# A minibinder against the acidic loops of SUMO

The site on small ubiquitin-related modifier (SUMO) considered here posed a problem of mixed chemistry. Aspartates and glutamates lay among short strands and loops, with aromatic residues nearby in the C-terminal tail. Carboxylates are well hydrated, so a binder that covers them must replace the water it displaces, whereas aromatic rings call for close nonpolar packing.

Target sequence: MAEEKKSDEHINLKVTGQDGSVVHFKIKKNTPLRKLMSAYCERTGVKMGSMRFRFDGQPINETDTPSQLDMEDGDAIDVFQQQTGGHFKYFMKS

Starting 93-residue minibinder: SDELARRIYDSYSEEERELIRENYEIGEDGMPRRSKRYPKASEETRESIRELRRKARRLAEELKPILIEYFGERAYHQNRSILYFYAVLKAQQ

In silico complex, binder last:
């Protein structure tokens, strides 16, 4: 890949909640994800700071950008409450 | 179950499983996450991983009822594509 677009190009991201809800966002690759995180909290009526956001298993920092995390169109961000402790116990026990 | 884990494992090619093993790990919370080797991966490798995420999303939707029954609705919705990587990573122990 010879060209790396420094891009004001938008990508579509999905934010998936614990209840199966999906909220869609369109965001530029160089925009800090804090914008998406705050918009999610406002739209869903939860407090900023009460939720953790992860991409590909990694916590998202407010200053991270989609470009820095190698996100692409169609990727999903997972959101859950702090201190969620679920594991894949049944998957491991089988 | 072992059967479900095996079916998920077999849904990947050996090349795909190797990419998963090289670029993902089980974190301290027991969940898959990007390994510290991922930032050093070539752009070609990172593109291949993006393709795997696309595949994993499709598989997660296709198998949704089974995955929800087995892992629970909460686990399914929090890490859809990563759940598919879990079987590969745990098979290595």

All structures were computed, and each verdict came from a predicted assessment of the interface, with no affinity measured. Each variant was made from, and compared with, the best design up to that point, called the parent sequence. All mutations were in the binder.

## The binder's strands and the target's Asp56 loop

Tyrosine 24 to asparagine, together with aspartate 29 to phenylalanine, was predicted to be harmful. Tyr24, in the binder's first strand, had packed against target Asp56 and hydrogen-bonded to it, while the shorter asparagine found no lasting partner. In the following loop, Phe29 gave up a salt bridge to target Arg54 and only grazed target Phe88. The binder shifted, and either loss could have mattered. The parent sequence was kept.

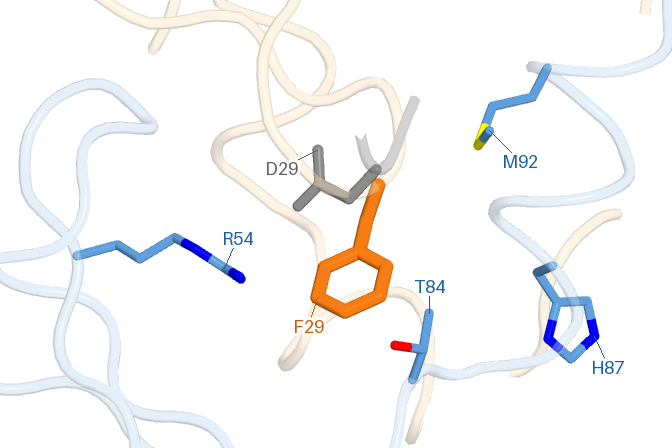
Aspartate 29 to phenylalanine near target Arg54, Thr84, His87 and Met92, with the old side chain in gray, the new one in orange and target residues in blue. The close-ups each come from a single predicted structure, whose polar contacts are dashed; some don't hold up in repeat predictions, and the text doesn't count them.

Arginine 34 to phenylalanine with arginine 46 to serine was predicted to be harmless, though no improvement, and was not adopted. From the second strand, Arg34 had lain against target Phe55, Asp56 and Gln58, forming a salt bridge with Asp56 and a hydrogen bond to the backbone of Leu69. Phe34 held only Asp56, through packing and a backbone hydrogen bond. Ser46, in the third helix, lost the arginine's salt bridge to target Asp70, and binder Tyr38 lost its hydrogen bond there as the pose moved. The contacts did not explain why so much could be spared.

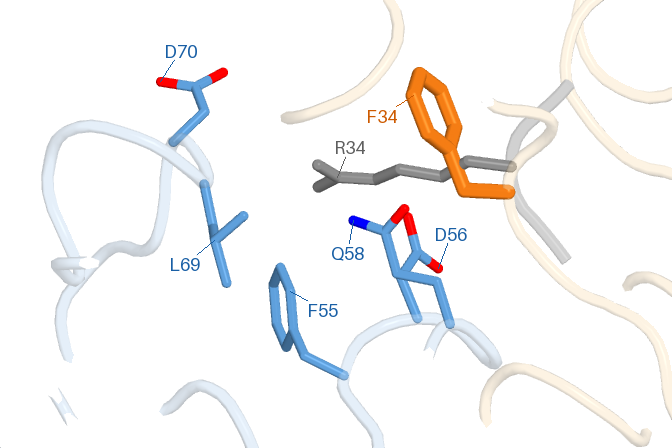
Arginine 34 to phenylalanine beside target Phe55, Asp56, Gln58, Leu69 and Asp70.

A variant combining aspartate 2 to glutamate and arginine 34 to proline was expected to be a much weaker binder and was dropped. No reliable complex emerged. Asp2, in the first helix, had only brushed target Ser94, so suspicion fell on the proline, which removed the arginine's reach and has no backbone NH for strand pairing.

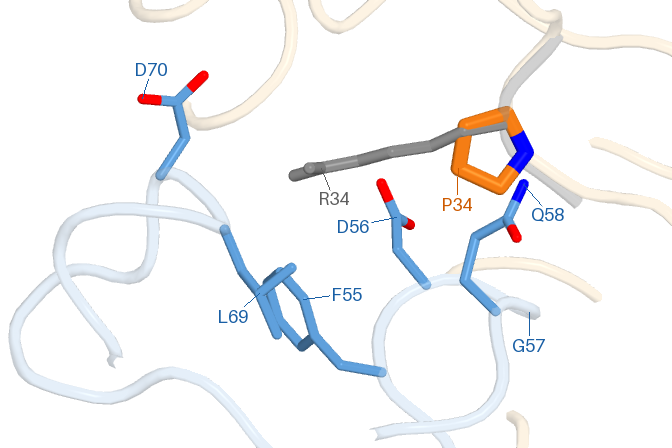
Arginine 34 to proline, laid onto the parent's pose, near target Phe55, Asp56, Gly57 and Gln58.

Changing arginine 33 to glutamate and arginine 53 to lysine was predicted to do harm, so the parent sequence stood. Strand position 33 rested on target Gly57 with either side chain. Arg53, in the third helix, had packed on target Phe55, paired with Asp56 and Asp75, and hydrogen-bonded to the Asp70 backbone, but lysine engaged only Asp56. A guanidinium group can serve more acceptors at once than an amine, which may explain the result, although Glu33 also brought negative charge toward an acidic surface.

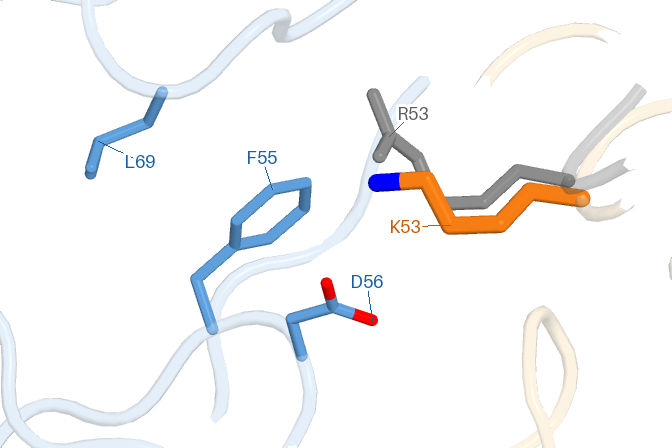
Arginine 53 to lysine near target Phe55, Asp56 and Leu69, with the old binder laid onto the new pose.

Weaker binding was also predicted for arginine 34 to histidine plus tyrosine 38 to asparagine, and both were discarded. His34 made only glancing contact with target Asp56 and Gln58. In the next loop, Asn38 lost the tyrosine's packing and hydrogen bond with target Asp70. Both replacements seemed too short to reach their partners, and the binder shifted, taking its Arg33 off target Gly57.

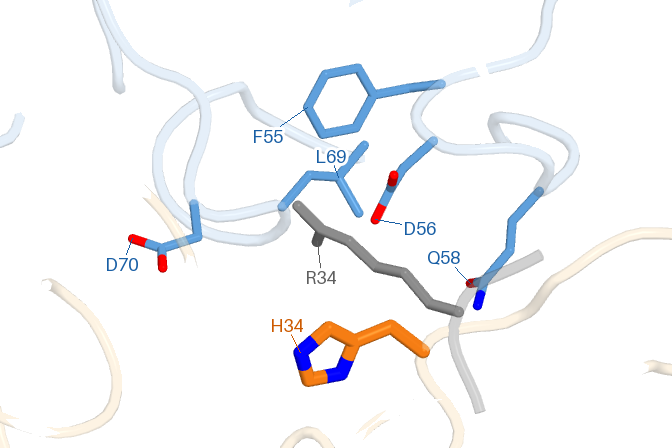
Arginine 34 to histidine beside target Phe55, Asp56, Gln58, Leu69 and Asp70.

## The third helix and the edges of the site

Glutamate 43 to tryptophan and tyrosine 70 to histidine, both in the third helix, were predicted to be harmless but brought no gain, leaving the parent sequence in place. Position 43 had no steady contact before or after. His70 lost the tyrosine's hydrogen bond to target Ser94, and the pose moved. A bond to the very end of a chain, usually a mobile spot, may have been worth little.

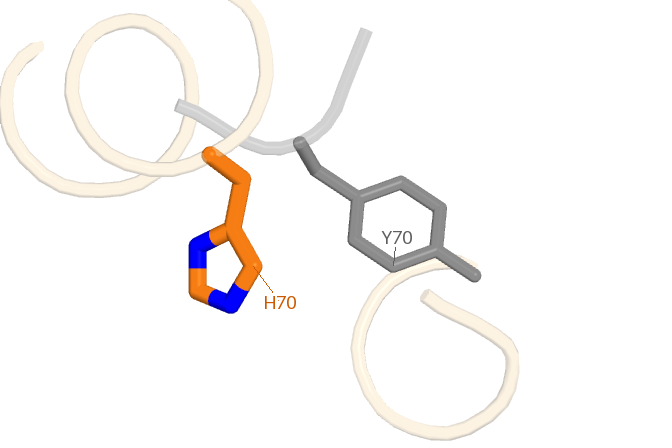
Tyrosine 70 to histidine, with the old binder laid onto the new pose and no target residue close enough to draw.

With arginine 34 to leucine and arginine 46 to phenylalanine, the expected result was a far weaker binder, which was set aside. The model could not place it with confidence. Nonpolar groups had replaced the salt-bridge partners of target Asp56 and Asp70. Yet the Phe34 and Ser46 variant had lost the same charges harmlessly, so the particular replacements probably mattered more than charge alone.

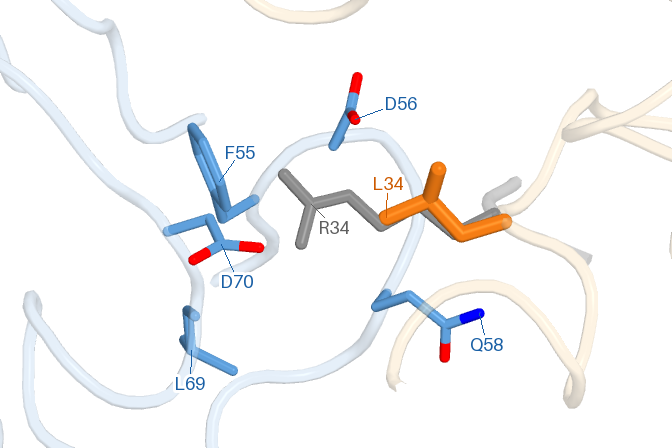
Arginine 34 to leucine, laid onto the parent's pose, near target Phe55, Asp56, Gln58 and Asp70.

Aspartate 29 to glutamate with tyrosine 70 to phenylalanine left predicted binding about the same and was not carried forward. Glu29 lost the salt bridge to target Arg54 and skimmed target Phe88 and Lys89. Phe70, lacking a hydroxyl, lost the bond to target Ser94 and just reached target Phe91. Both polar contacts thus looked dispensable, which pointed to Tyr24 or the introduced Phe29 as the trouble in the first variant.

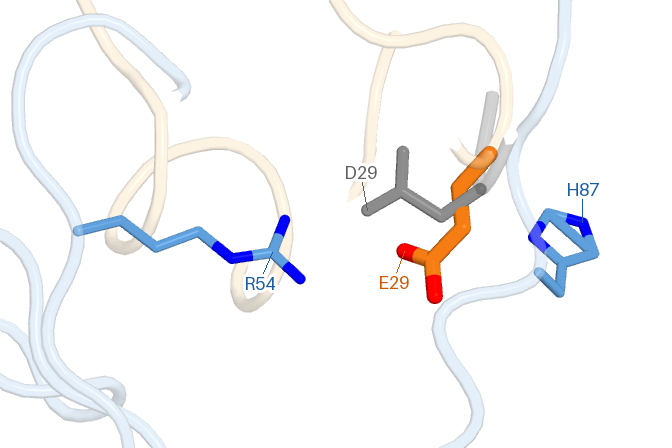
Aspartate 29 to glutamate near target Arg54 and His87.

Methionine 31 to glutamine and arginine 74 to lysine were together predicted to be helpful, and this variant became the parent sequence. In the second strand, Gln31 traded the methionine's packing on target Phe88 for a light touch on Phe88 and Lys89. In the fourth helix, Lys74 lay against target Asp19 and Gly20, where the arginine had met Gln18. Binder Arg54 and Arg57 also gained packing on target Glu72 and Gly74, respectively, while binder Arg80 came near the like charge of target Lys14. The benefit could not be assigned to either mutation.

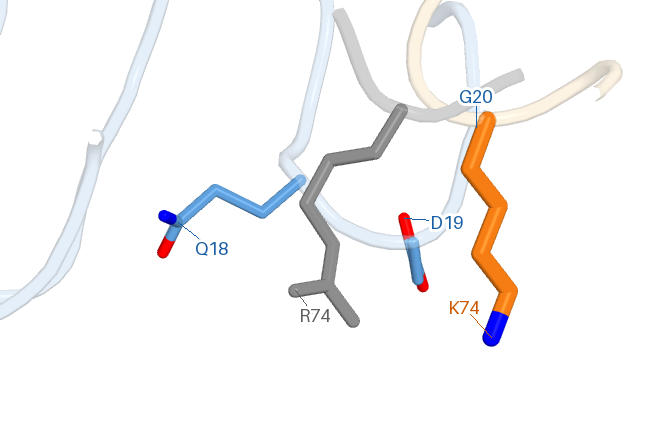
Arginine 74 to lysine near target Gln18, Asp19 and Gly20, with the old binder laid onto the new pose.

## Around the target's Asp56, Asp70 and Asp75

Leucine 4 to methionine with serine 81 to aspartate was predicted to be harmful and was rejected. Position 4, in the first helix, had no steady target contact in either form. Ser81, in the fifth helix, had sat just within reach of target Asp56, and the aspartate put another negative charge beside that carboxylate. Repulsion was the likeliest cause.

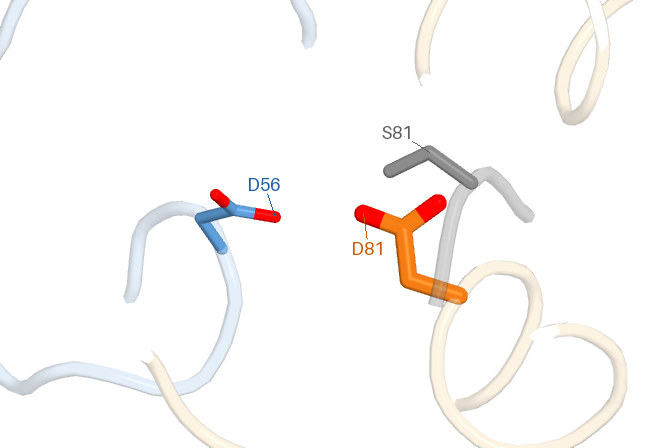
Serine 81 to aspartate beside target Asp56.

Arginine 33 to glutamine and arginine 34 to leucine gave what was expected to be a much weaker binder, and the parent sequence was retained. There was no trustworthy pose to inspect. In the parent, Arg33 had rested on target Gly57, and Arg34 had supplemented its side-chain contacts with backbone hydrogen bonds to target Asp56 and Gln58. Leu34 had now accompanied the same collapse with different partner mutations, suggesting that a branched aliphatic group suited this polar spot poorly.

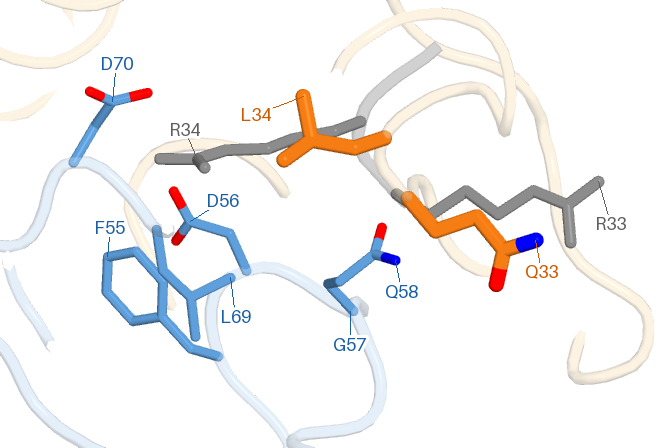
Arginine 34 to leucine and arginine 33 to glutamine near target Phe55, Asp56, Gly57 and Gln58.

The prediction for arginine 34 to tyrosine with tyrosine 38 to proline was a weaker binder, so neither mutation was kept. Tyr34 preserved the backbone bonds to target Asp56 and Gln58 but lost the salt bridge and the reach to target Leu69. Pro38 could not hydrogen-bond to target Asp70 and merely grazed target Gln68. Since the similar Phe34 had been tolerated earlier, the proline may have carried much of the cost.

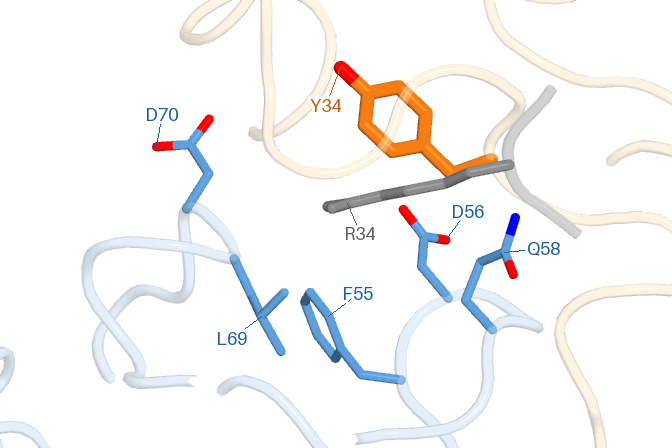
Arginine 34 to tyrosine beside target Phe55, Asp56, Gln58, Leu69 and Asp70.

Arginine 50 to valine plus asparagine 79 to valine was predicted to be harmful and went no further. Val50, in the third helix, still packed on target Glu72 but no longer reached target Asp70. Loop residue Asn79 had made a backbone hydrogen bond to target Asp78 and packed on target Phe88, and valine kept neither. The pose shifted, and binder Arg54 and Arg57 lost contacts with target Glu72. Short, branched side chains appeared to fit poorly at one or both positions.

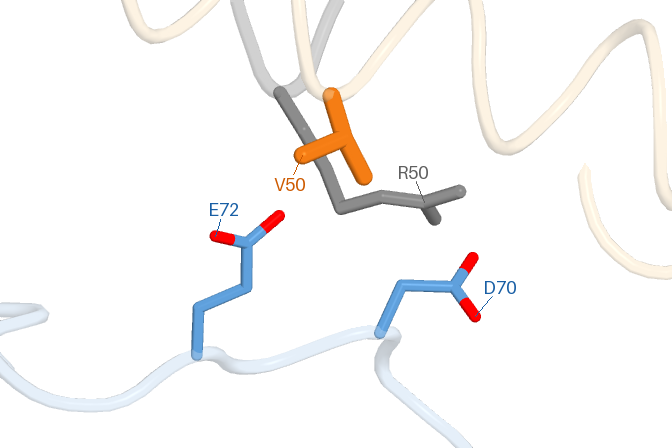
Arginine 50 to valine near target Asp70 and Glu72.

A weaker binder was likewise expected from arginine 57 to asparagine with serine 81 to tyrosine, and the parent sequence stayed. From the third helix, Arg57 had formed salt bridges with target Glu72 and Asp75 and packed on target Gly74. The short, neutral asparagine kept none of this. Tyr81 gained packing on target Asp56, which either failed to compensate or was itself unwelcome against a carboxylate.

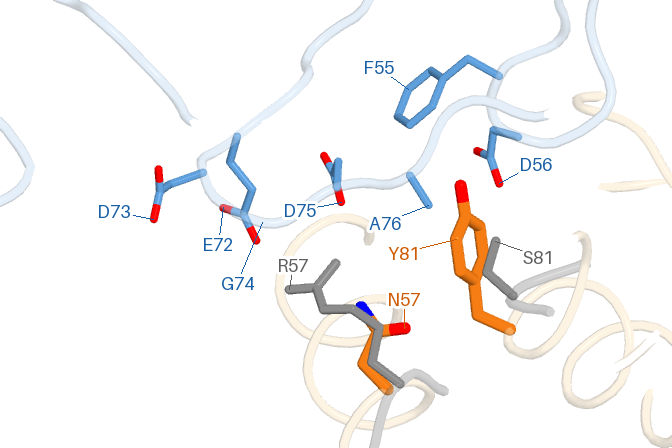
Arginine 57 to asparagine and serine 81 to tyrosine, with target Asp56, Glu72, Gly74 and Asp75.

## The target's tail and Gln18 turn

Arginine 33 to tyrosine and tyrosine 86 to lysine were predicted to be harmful as a pair and were left behind. Tyr33 lay on target Gly57 much as the arginine had. Tyr86, in the fifth helix, had packed against target Met92, whereas lysine made no stable contact. Losing a broad ring beside the hydrophobic tail was a plausible cause, though the lost charge at position 33 could also have contributed.

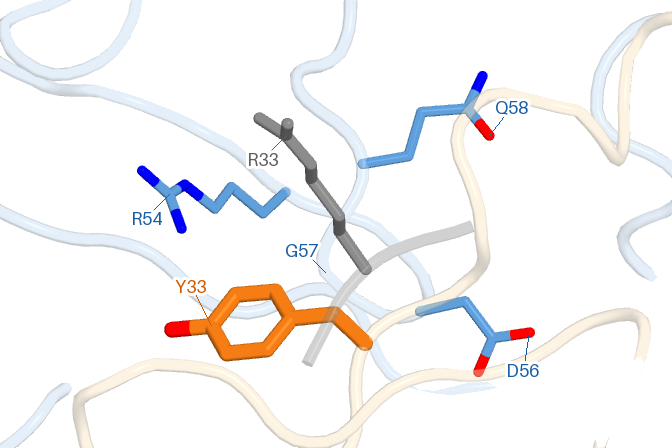
Arginine 33 to tyrosine near target Arg54, Asp56, Gly57 and Gln58.

Histidine 77 to asparagine with tyrosine 84 to isoleucine was expected to give a stronger binder, which became the parent sequence. His77, in the fourth helix, had packed on target Gly20 and Val22. Asparagine stayed on Gly20 and added a hydrogen bond to the backbone of target Gln18, a natural role for a small amide at a turn. Position 84, in the fifth helix, had no steady target contact either way. Binder Gln31 now packed on target Lys89 and hydrogen-bonded to the backbone of Tyr90 and Phe91, although some contacts elsewhere lapsed, including the salt bridge from binder Arg53 to target Asp56. The new hydrogen bonds may explain the gain, but an indirect effect of Ile84 could not be excluded.

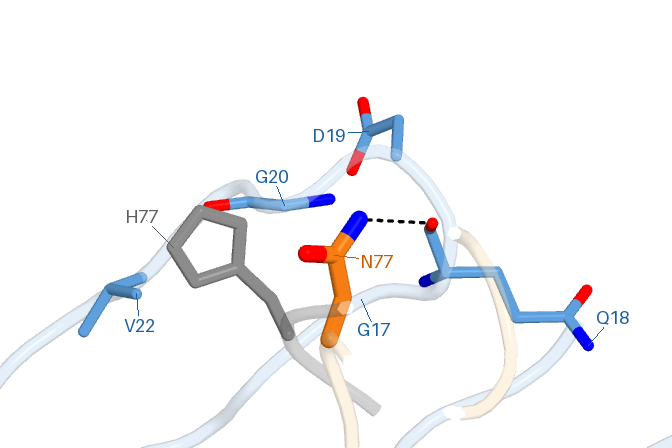
Histidine 77 to asparagine near target Gly17, Gln18, Asp19, Gly20 and Val22.

Proline 32 to valine, made with alanine 91 to leucine, was predicted to weaken binding and was not retained. Pro32, in the second strand, had nestled against target Tyr90 and Phe91, while valine only brushed target Gly57 and Tyr90. The neighboring Gln31 lost its packing and hydrogen bonds with the tail. Because position 91, in the fifth helix, made no steady contact, the likelier explanation was that the proline ring had helped hold the tail in place.

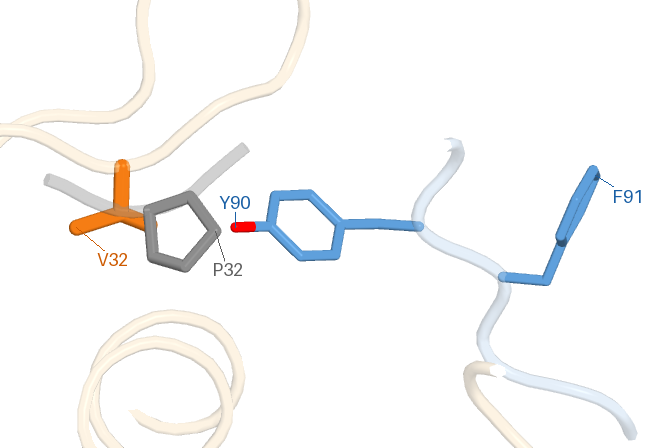
Proline 32 to valine beside target Tyr90 and Phe91.

## The acidic patch at the target's Asp70 and Glu72

Alanine 5 to leucine and arginine 50 to lysine were predicted to be helpful, and both were kept. Position 5, in the first helix, had no lasting target contact before or after. Lys50 packed along target Asp70 and Glu72 without the arginine's salt bridge to Asp70, and binder Arg57 lost its salt bridge to Glu72. These contacts did not readily explain the gain. Unlike valine, lysine preserved length and positive charge near the acids, and Leu5 may have improved the binder's own packing.

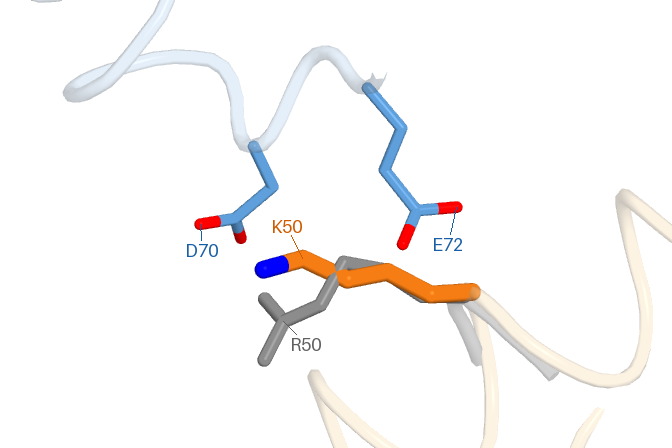
Arginine 50 to lysine near target Asp70 and Glu72.

## The interface as a whole

That last variant was the best design overall. It carried Leu5, Gln31, Lys50, Lys74, Asn77 and Ile84, had a confidently modelled interface, and was expected to be a much stronger binder than the starting design.

Final sequence: SDELLRRIYDSYSEEERELIRENYEIGEDGQPRRSKRYPKASEETRESIKELRRKARRLAEELKPILIEYFGEKAYNQNRSILIFYAVLKAQQ

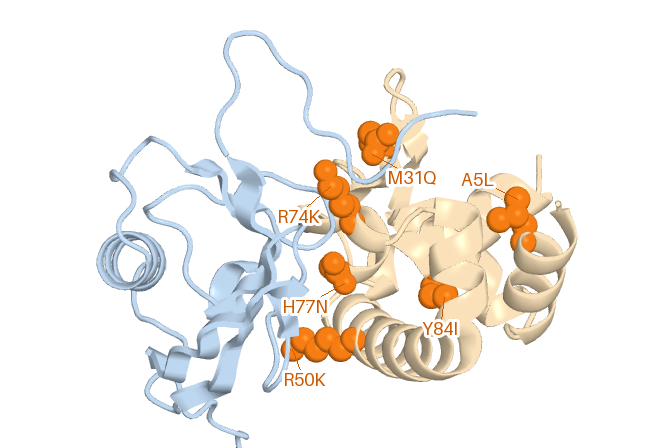
The final complex, with the target in pale blue, the binder in pale orange and side chains that differ from the start as orange spheres.

Because mutations came in pairs, individual preferences remained inferences. Facing the target's Asp56, Asp70, Glu72 and Asp75, the predictions favored long basic side chains, with arginine at binder positions 53 and 57 and lysine at 50, supported by hydrogen bonds from Tyr24 and Tyr38. Arg34 made extensive contacts along the target's Asp56 loop, although phenylalanine was tolerated there in one pairing. Against the target's tail, the predictions favored binder Pro32 and Tyr86 for ring packing and Gln31 for backbone hydrogen bonds. At the target's Gln18 turn they favored Lys74 and the small amide of Asn77, with binder Gln78 and Asn79 bonding to the adjacent target strands.

Binder positions 29, 43, 46 and 70 appeared more forgiving, at least for some replacements. The predictions argued against leucine or proline at position 34, an acid at position 81 beside target Asp56, and short side chains in place of those that reached the target's carboxylates from positions 24, 38, 50 and 57.